# Mutating a nanobody against toxin HicA

Target, toxin HicA from the Patescibacteria group: MGTKHKLFGSLTLFEALMKLGFSTDEHQKGSHVKLYPPKSHKIPKGVMPFQIVQIGKKQFDRHECSRYISELVQKGFDRKKIKEAIEQCK

Starting nanobody, numbered sequentially along the chain: EVQLVESGGGLVQPGRSLTLSCAASGSVSRLDVDGWYRQAPGKQRELVAAILDGDTRYADSVKGRFTISRDNAKNSIYLQMNSLRPEDTALYYCARHEGYRVGGDYWGQGTQVTVSS

Computed backbone of the complex, before any changes:
């Protein structure tokens, strides 16, 4: 009996990132948008200081979901807190 | 600052339909996450439906019966409620979660929906 409960889509991810303190700017267009971490969050040296999110996807595949989580961890966010935020927004 | 005002609630019989409207003031962005929530007496507020740039999500209890939509030109959010049940009785709130501003969560005062024979 496998589980597929770890998959999520754009709306869930977007809300989860907002709960973690991410924000957008006013002038973004298209399907790929930048979300910026809270100003109080320290980004490790050499790591991209924003998260790119594709909007409009009902559900990302397993590799995409894993990549999003990994990218956030690389930015210094705690993996358990990321997963908790995502589950709260399902 | 955004202000949200709900309308369209009322007393209806089971099986009937209602449309809730939420008029928003202030700026609108396609990256705002708008939603409808409801709270019955003695219960926690729960998500009913959410929308982000046309992408929607629904609570399992309303899936297939309720439809959220947004009209950016009118700065309005709608909830079409079909096949209403007594269990849908609640105070319904619209909410806008702005991505541009940290802590930019806005709530209306709510509109009562009562489903009873």
């Amino acid at each position: 009996m496998g589980t597929k409960h770890k998959l999520f889509g754009s709306l869930t991810l977007f809300e989860a990132l907002m709960k973690l303190g991410f924000s957008t700017d006013e002038h973004q267009k298209g399907s790929h948008v930048k979300l910026y971490p809270p100003k109080s969050h320290k980004i490790p040296k050499g790591v991209m200081p924003f998260q790119i999110v594709q909007i409009g996807k009902k559900q990302f595949d397993r590799h995409e979901c894993s990549r999003y989580i990994s990218e956030l961890v690389q930015k210094g966010f705690d993996r358990k807190k990321i997963k908790e935020a995502i589950e709260q927004c399902k | 600052e955004v202000q949200l005002v709900e309308s369209g609630g009322g007393l209806v019989q089971p099986g009937r339909s209602l449309t809730l409207s939420c008029a928003a003031s202030g700026s609108v962005s396609r990256l705002d996450v708008d939603g409808w929530y409801r709270q019955a007496p003695g219960k926690q507020r729960e998500l009913v439906a959410a929308i982000l740039d046309g992408d929607t999500r629904y609570a399992d209890s309303v899936k297939g019966r309720f439809t959220i939509s947004r009209d950016n030109a009118k700065n309005s959010i709608y909830l079409q409620m079909n096949s209403l049940r007594p269990e849908d009785t609640a105070l319904y709130y619209c909410a806008r979660h702005e991505g541009y501003r940290v802590g930019g969560d806005y709530w209306g005062q709510g509109t009562q929906v009562t489903v009873s024979s």

All structures and binding effects described here are computed predictions, not measurements.

## Y100F

Q: Is predicted binding preserved in the Y100F variant?

A: No, it is reduced. In the binder's CDR3 loop, Y100 rests against target D25 and E26. Phenylalanine lacks only the hydroxyl, yet the variant cannot be placed reliably, which suggests that this acidic patch prefers a polar tip. The starting sequence remains the working design.

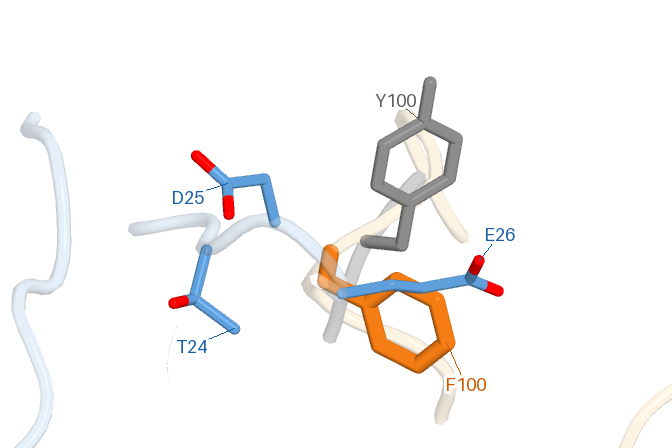
Y100F beside target T24, D25 and E26, with the old side chain gray, the new one orange and target residues blue. Dashes in these pictures mark polar contacts in a single prediction; the text goes by what most predictions agree on, which may be fewer bonds.

## L31I

Q: Consider L31I. Does it raise, lower or preserve predicted binding?

A: It lowers it. L31, in CDR1, nestles against target F14, T24 and V33, whereas isoleucine yields no dependable model of the complex. Both are hydrophobic, so branching closer to the backbone probably spoils the fit.

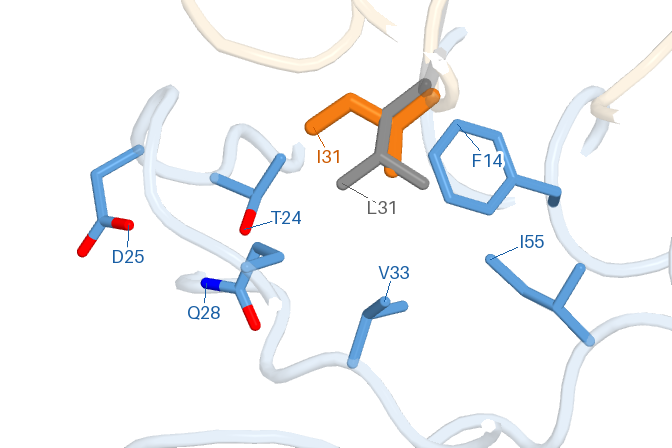
L31I among target F14, T24, V33 and I55.

## G99S

Q: Could you tell me whether G99S improves predicted affinity?

A: Yes, it improves. G99, in CDR3, makes a backbone-to-backbone hydrogen bond with target T24. Serine keeps it, adds further hydrogen bonding to T24 and touches target F14 and M18. These gains appear to outweigh the lost contact between binder L31 and target F14. G99S joins the working design.

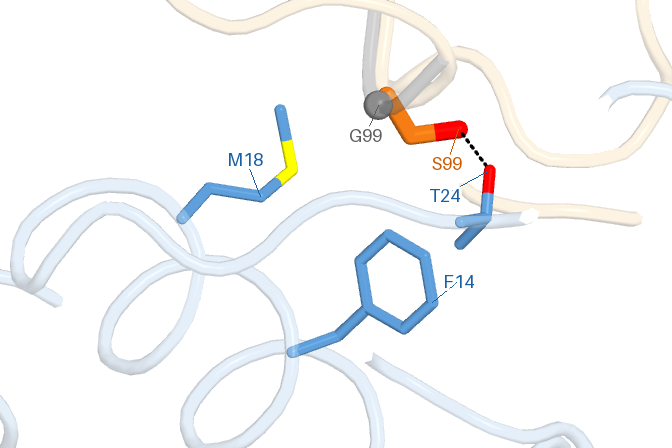
G99S with target F14, M18 and T24.

## R57Y

Q: Does R57Y hurt or help modelled binding?

A: It hurts badly. R57, in CDR2, touches target L11 and K90, forms a salt bridge with E15 and hydrogen bonds to the backbone of C89 and K90. With tyrosine, no convincing complex emerges. A rigid, neutral ring presumably cannot replace a flexible, positive side chain here.

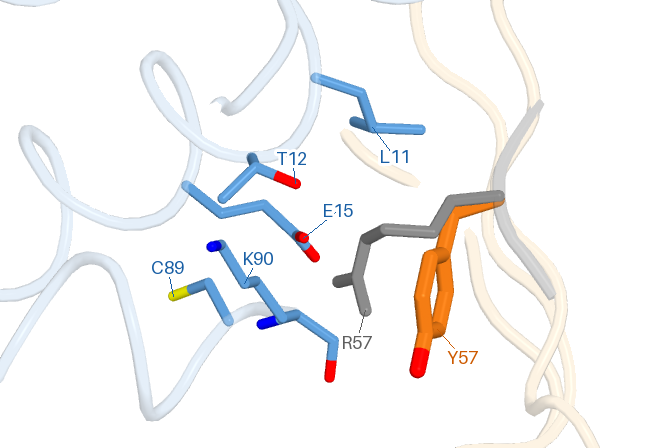
R57Y laid onto the earlier pose, near target L11, E15, C89 and K90.

## L52V

Q: Is L52V predicted to be an improvement over the working design?

A: No, it is a large step backward. L52, in CDR2, lies against hydrophobic target L11 and F14. The valine variant's placement is uncertain, perhaps because the shorter side chain cannot reach them well.

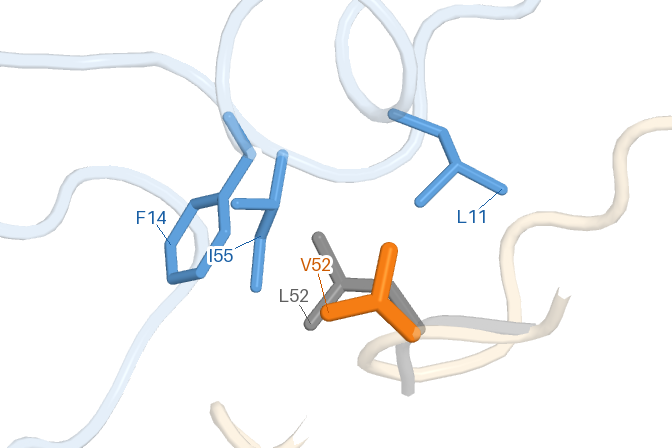
L52V laid onto the earlier pose, near target L11, F14 and I55.

## S99V

Q: Is computed binding preserved with S99V?

A: No, it is reduced. Valine keeps the backbone pairing with target T24 and the contacts with F14 and M18, and also reaches S23, but serine's other hydrogen bonds to T24 disappear. New contacts here and at binder L31 and Y100 apparently do not compensate.

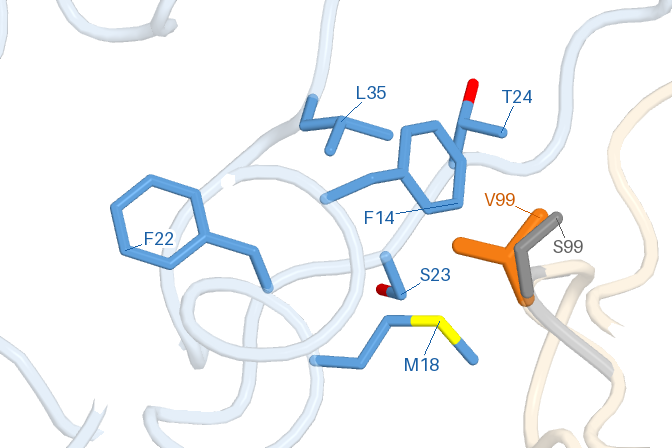
S99V with target F14, M18, S23 and T24.

## Y100R

Q: Consider Y100R. Does it raise, lower or preserve expected binding?

A: It raises it. Where tyrosine leans on target D25 and E26, arginine forms a salt bridge with E26. Elsewhere, binder L31 regains target F14, while binder V33 loses target L11. Complementary charge is the likely benefit, consistent with the poorer showing of nonpolar phenylalanine. The working design now carries G99S/Y100R.

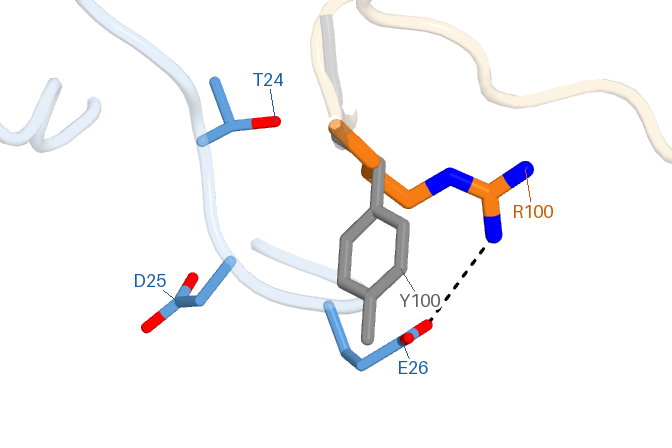
Y100R beside target T24, D25 and E26.

## R30S

Q: Would you tell me whether R30S improves predicted affinity?

A: No, it drops sharply. R30, in CDR1, lies along target K29 and hydrogen bonds to the target backbone at Q28 and G30. The variant has no trustworthy binding geometry, and serine is probably too short to bridge that gap.

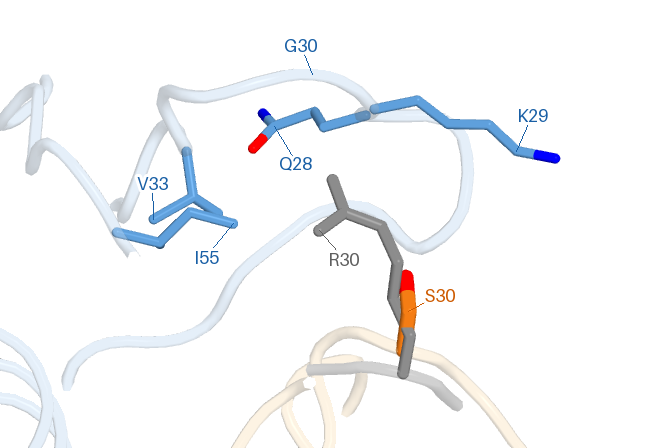
R30S near target Q28, K29 and G30.

## L52F

Q: Say whether L52F hurts or helps modelled binding.

A: It hurts greatly. Phenylalanine retains leucine's contacts with target L11 and F14 and adds I55, while binder V33 and R57 pick up target L11. However, binder V33 loses target F14, binder A50 loses target L11, and binder D55 loses its salt bridge to target K58. The larger ring seems to displace its neighbours.

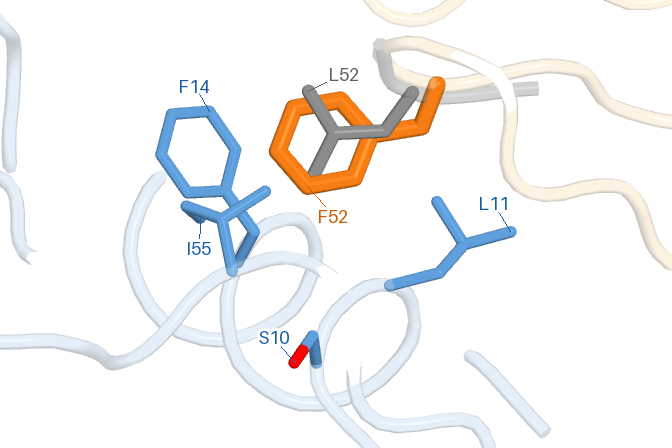
L52F with target S10, L11, F14 and I55.

## L52Y

Q: Compared with the working design, does L52Y have better predicted binding?

A: No, it declines steeply. Leucine's fit against target L11 and F14 gives way to an unresolved arrangement. As with phenylalanine, bulk may be the trouble, and tyrosine also brings a hydroxyl to a nonpolar surface.

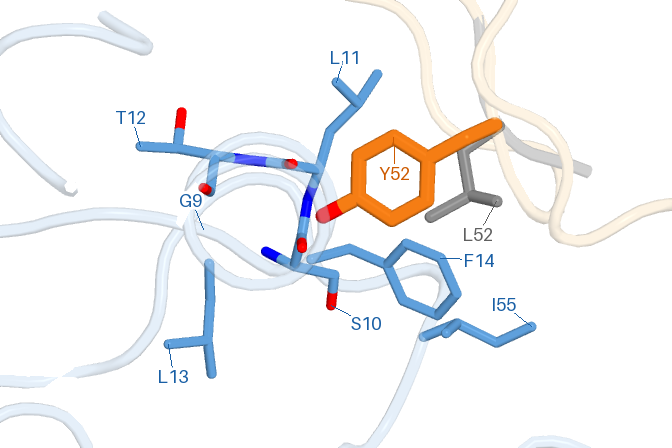
L52Y laid onto the earlier pose, near target S10, L11, F14 and I55.

## R57K

Q: Is R57K an improvement over the working design in computed binding?

A: Yes, it is an improvement. In the working design's model, R57 touches only target K90. Lysine instead contacts target L11, forms a salt bridge with E15 and hydrogen bonds to T12 and the C89 backbone. Its compact charged tip may settle among these partners more readily, although arginine makes the same contacts in the starting model, so this explanation is tentative. The working design becomes R57K/G99S/Y100R.

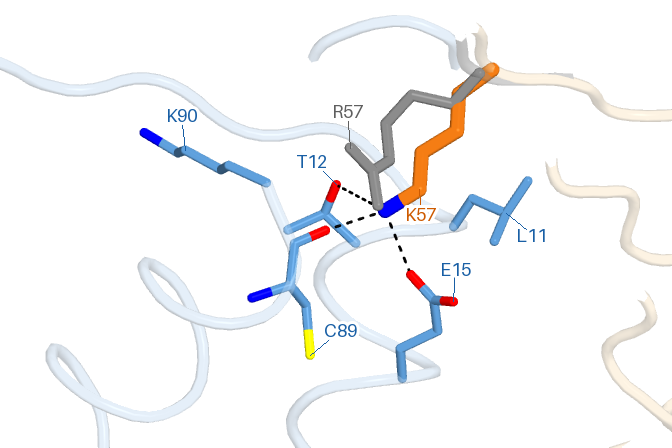
R57K with target L11, T12, E15, C89 and K90.

## K57T

Q: Is predicted binding preserved in the K57T variant?

A: No, it is greatly reduced, and the model cannot settle on a bound position. Threonine is short and neutral, so it probably cannot link target T12, E15 and C89 as lysine does. Together with tyrosine, it points to a need for reach and positive charge.

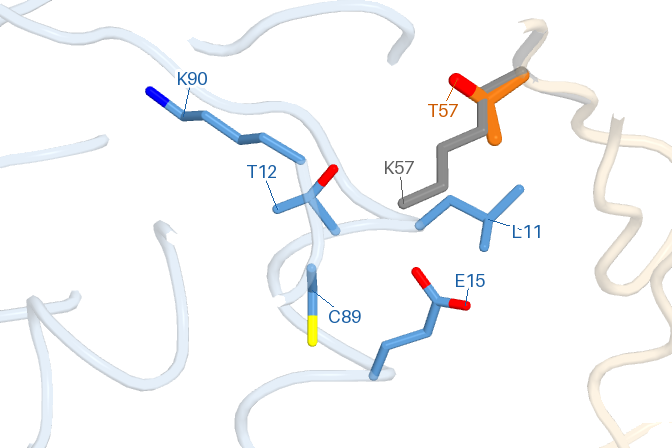
K57T laid onto the earlier pose, near target L11, T12, E15 and C89.

## S99T

Q: Consider S99T. Does it raise, lower or preserve modelled binding?

A: It lowers it. Threonine reproduces serine's contacts with target F14, M18 and T24, hydrogen bonds included, and binder L31 even gains target F14. The contacts do not explain the decline, though threonine shares valine's branching next to the backbone.

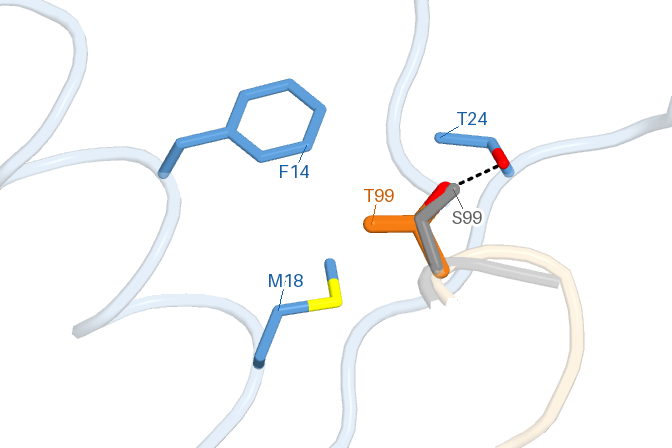
S99T with target F14, M18 and T24.

## S99D

Q: Can you tell me whether S99D improves expected affinity?

A: No, it falls a long way. Aspartate still hydrogen bonds to target T24 and now touches S23, but it gives up the backbone pairing with T24 and the contacts with F14 and M18. Binder V102 also loses target G21. A negative charge is probably unwelcome beside those nonpolar side chains.

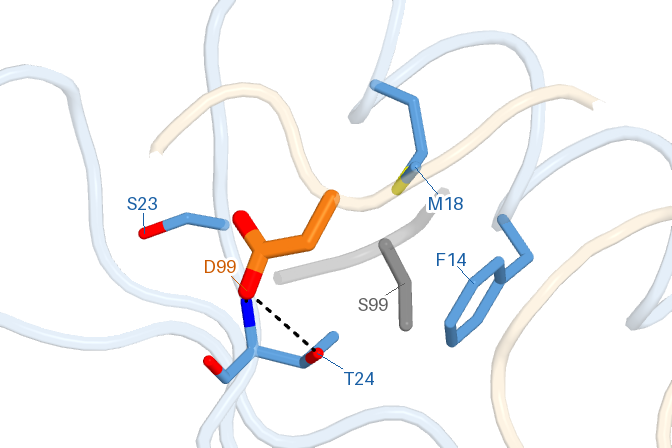
S99D with target F14, M18, S23 and T24.

## L52V on R57K/G99S/Y100R

Q: Now that the working design has changed, does L52V hurt or help predicted binding?

A: It again hurts severely. Leucine still meets target L11 and F14, and valine again gives no reliable complex. The intervening mutations do not seem to relax the need for leucine's reach.

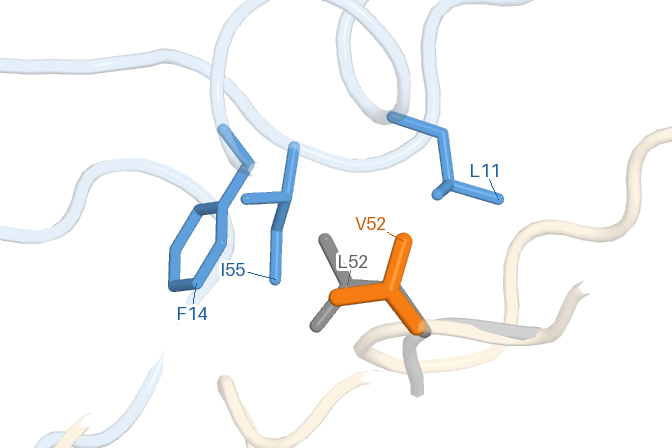
L52V laid onto the preceding working design's pose, near target L11, F14 and I55.

## R30F

Q: Set against the working design, does R30F have better computed binding?

A: No, it declines. Phenylalanine touches target Q28 and I55 but forfeits arginine's hydrogen bonds to the target backbone and its contact with K29. Binder L31 gains target F14 and Q28, while binder D53 loses target I55 and binder S99 fits less closely against target T24. The ring's contacts may partly compensate, since the setback is milder than with serine.

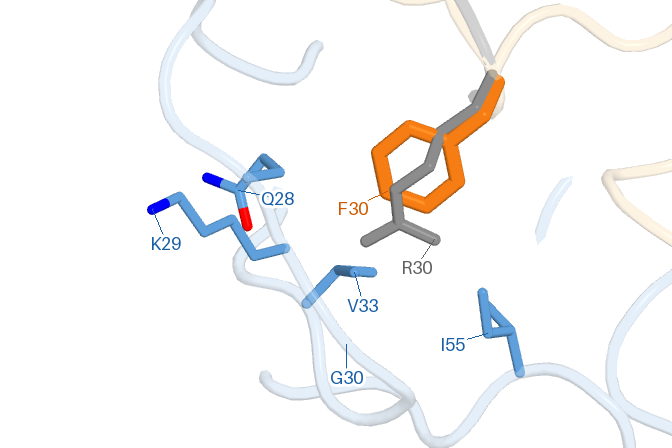
R30F near target Q28, K29, G30 and I55.

## V33A

Q: Is V33A predicted to improve on the working design?

A: No, it is a major step backward. The binder's V33, in CDR1, sits against target F14 and E15. With alanine the docking becomes doubtful, plausibly because the smaller side chain leaves a gap against that target helix.

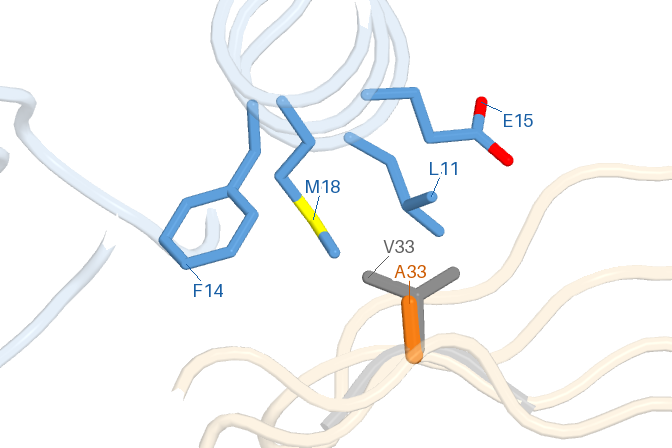
Binder V33A laid onto the earlier pose, near target L11, F14, E15 and M18.

## L31K

Q: Is modelled binding preserved with L31K?

A: No, it is much reduced. L31 contacts target T24 and V33 in the working design, while the lysine variant finds no credible placement. Burying a charge in this largely nonpolar spot probably costs more than isoleucine's change of shape.

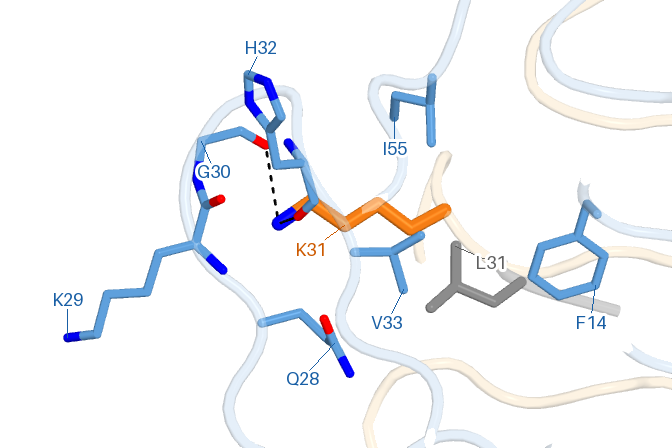
L31K among target F14, Q28, V33 and I55.

## R30G

Q: Consider R30G. Does it raise, lower or preserve predicted binding?

A: It lowers it drastically. Arginine's hold on target Q28, K29 and G30 is gone, and glycine makes no consistent contact in its place. Binder D55 also trades its salt bridge with target K58 for a hydrogen bond to the target's G56 backbone. All the replacements for R30 suggest that a long hydrogen bond donor matters here.

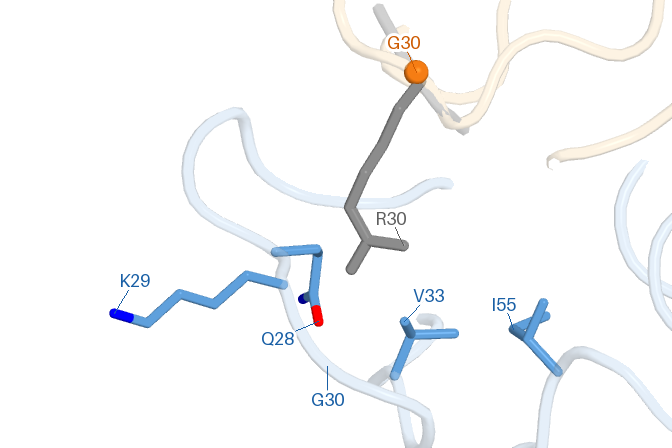
R30G near target Q28, K29 and G30.

## The resulting design: R57K/G99S/Y100R

The best design overall carries R57K/G99S/Y100R. It is predicted to bind far better than the starting nanobody, and its interface is modelled with confidence.

Final sequence: EVQLVESGGGLVQPGRSLTLSCAASGSVSRLDVDGWYRQAPGKQRELVAAILDGDTKYADSVKGRFTISRDNAKNSIYLQMNSLRPEDTALYYCARHESRRVGGDYWGQGTQVTVSS

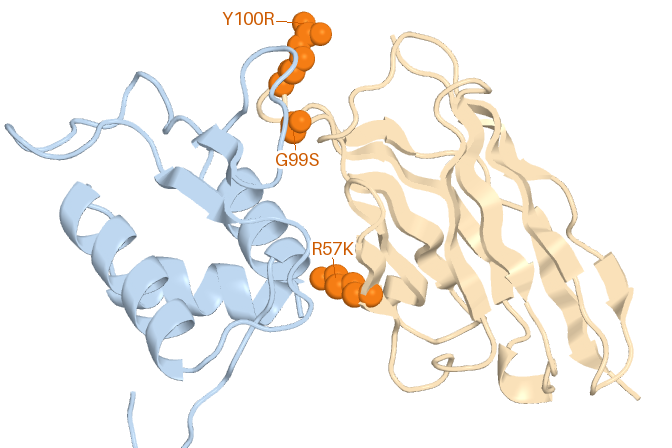
The whole final complex, with the target pale blue, the binder pale orange and the side chains changed by R57K/G99S/Y100R as orange spheres.

## What HicA wants from a binder

The predictions favor closely fitted aliphatic side chains at the hydrophobic part of the site: binder L52 against target L11 and F14, binder V33 against target F14 and E15, and binder L31 against target T24 and V33. They disfavor shrinking binder positions 33 or 52, placing a ring at 52, and shifting the branch or adding charge at 31.

Around that patch, they favor long, positive side chains. Binder R30 reaches the target backbone at Q28 and G30, binder K57 links target T12, E15 and C89, and binder R100 pairs with target E26. Every neutral replacement tried at 30 or 57 fares worse. The salt bridge from binder D55 to target K58 also looks worth keeping, though no mutation tests it directly.

At binder position 99, the predictions favor small, unbranched serine, which hydrogen bonds to target T24 while fitting beside F14 and M18. Branched side chains are best avoided there, and a negative charge even more so.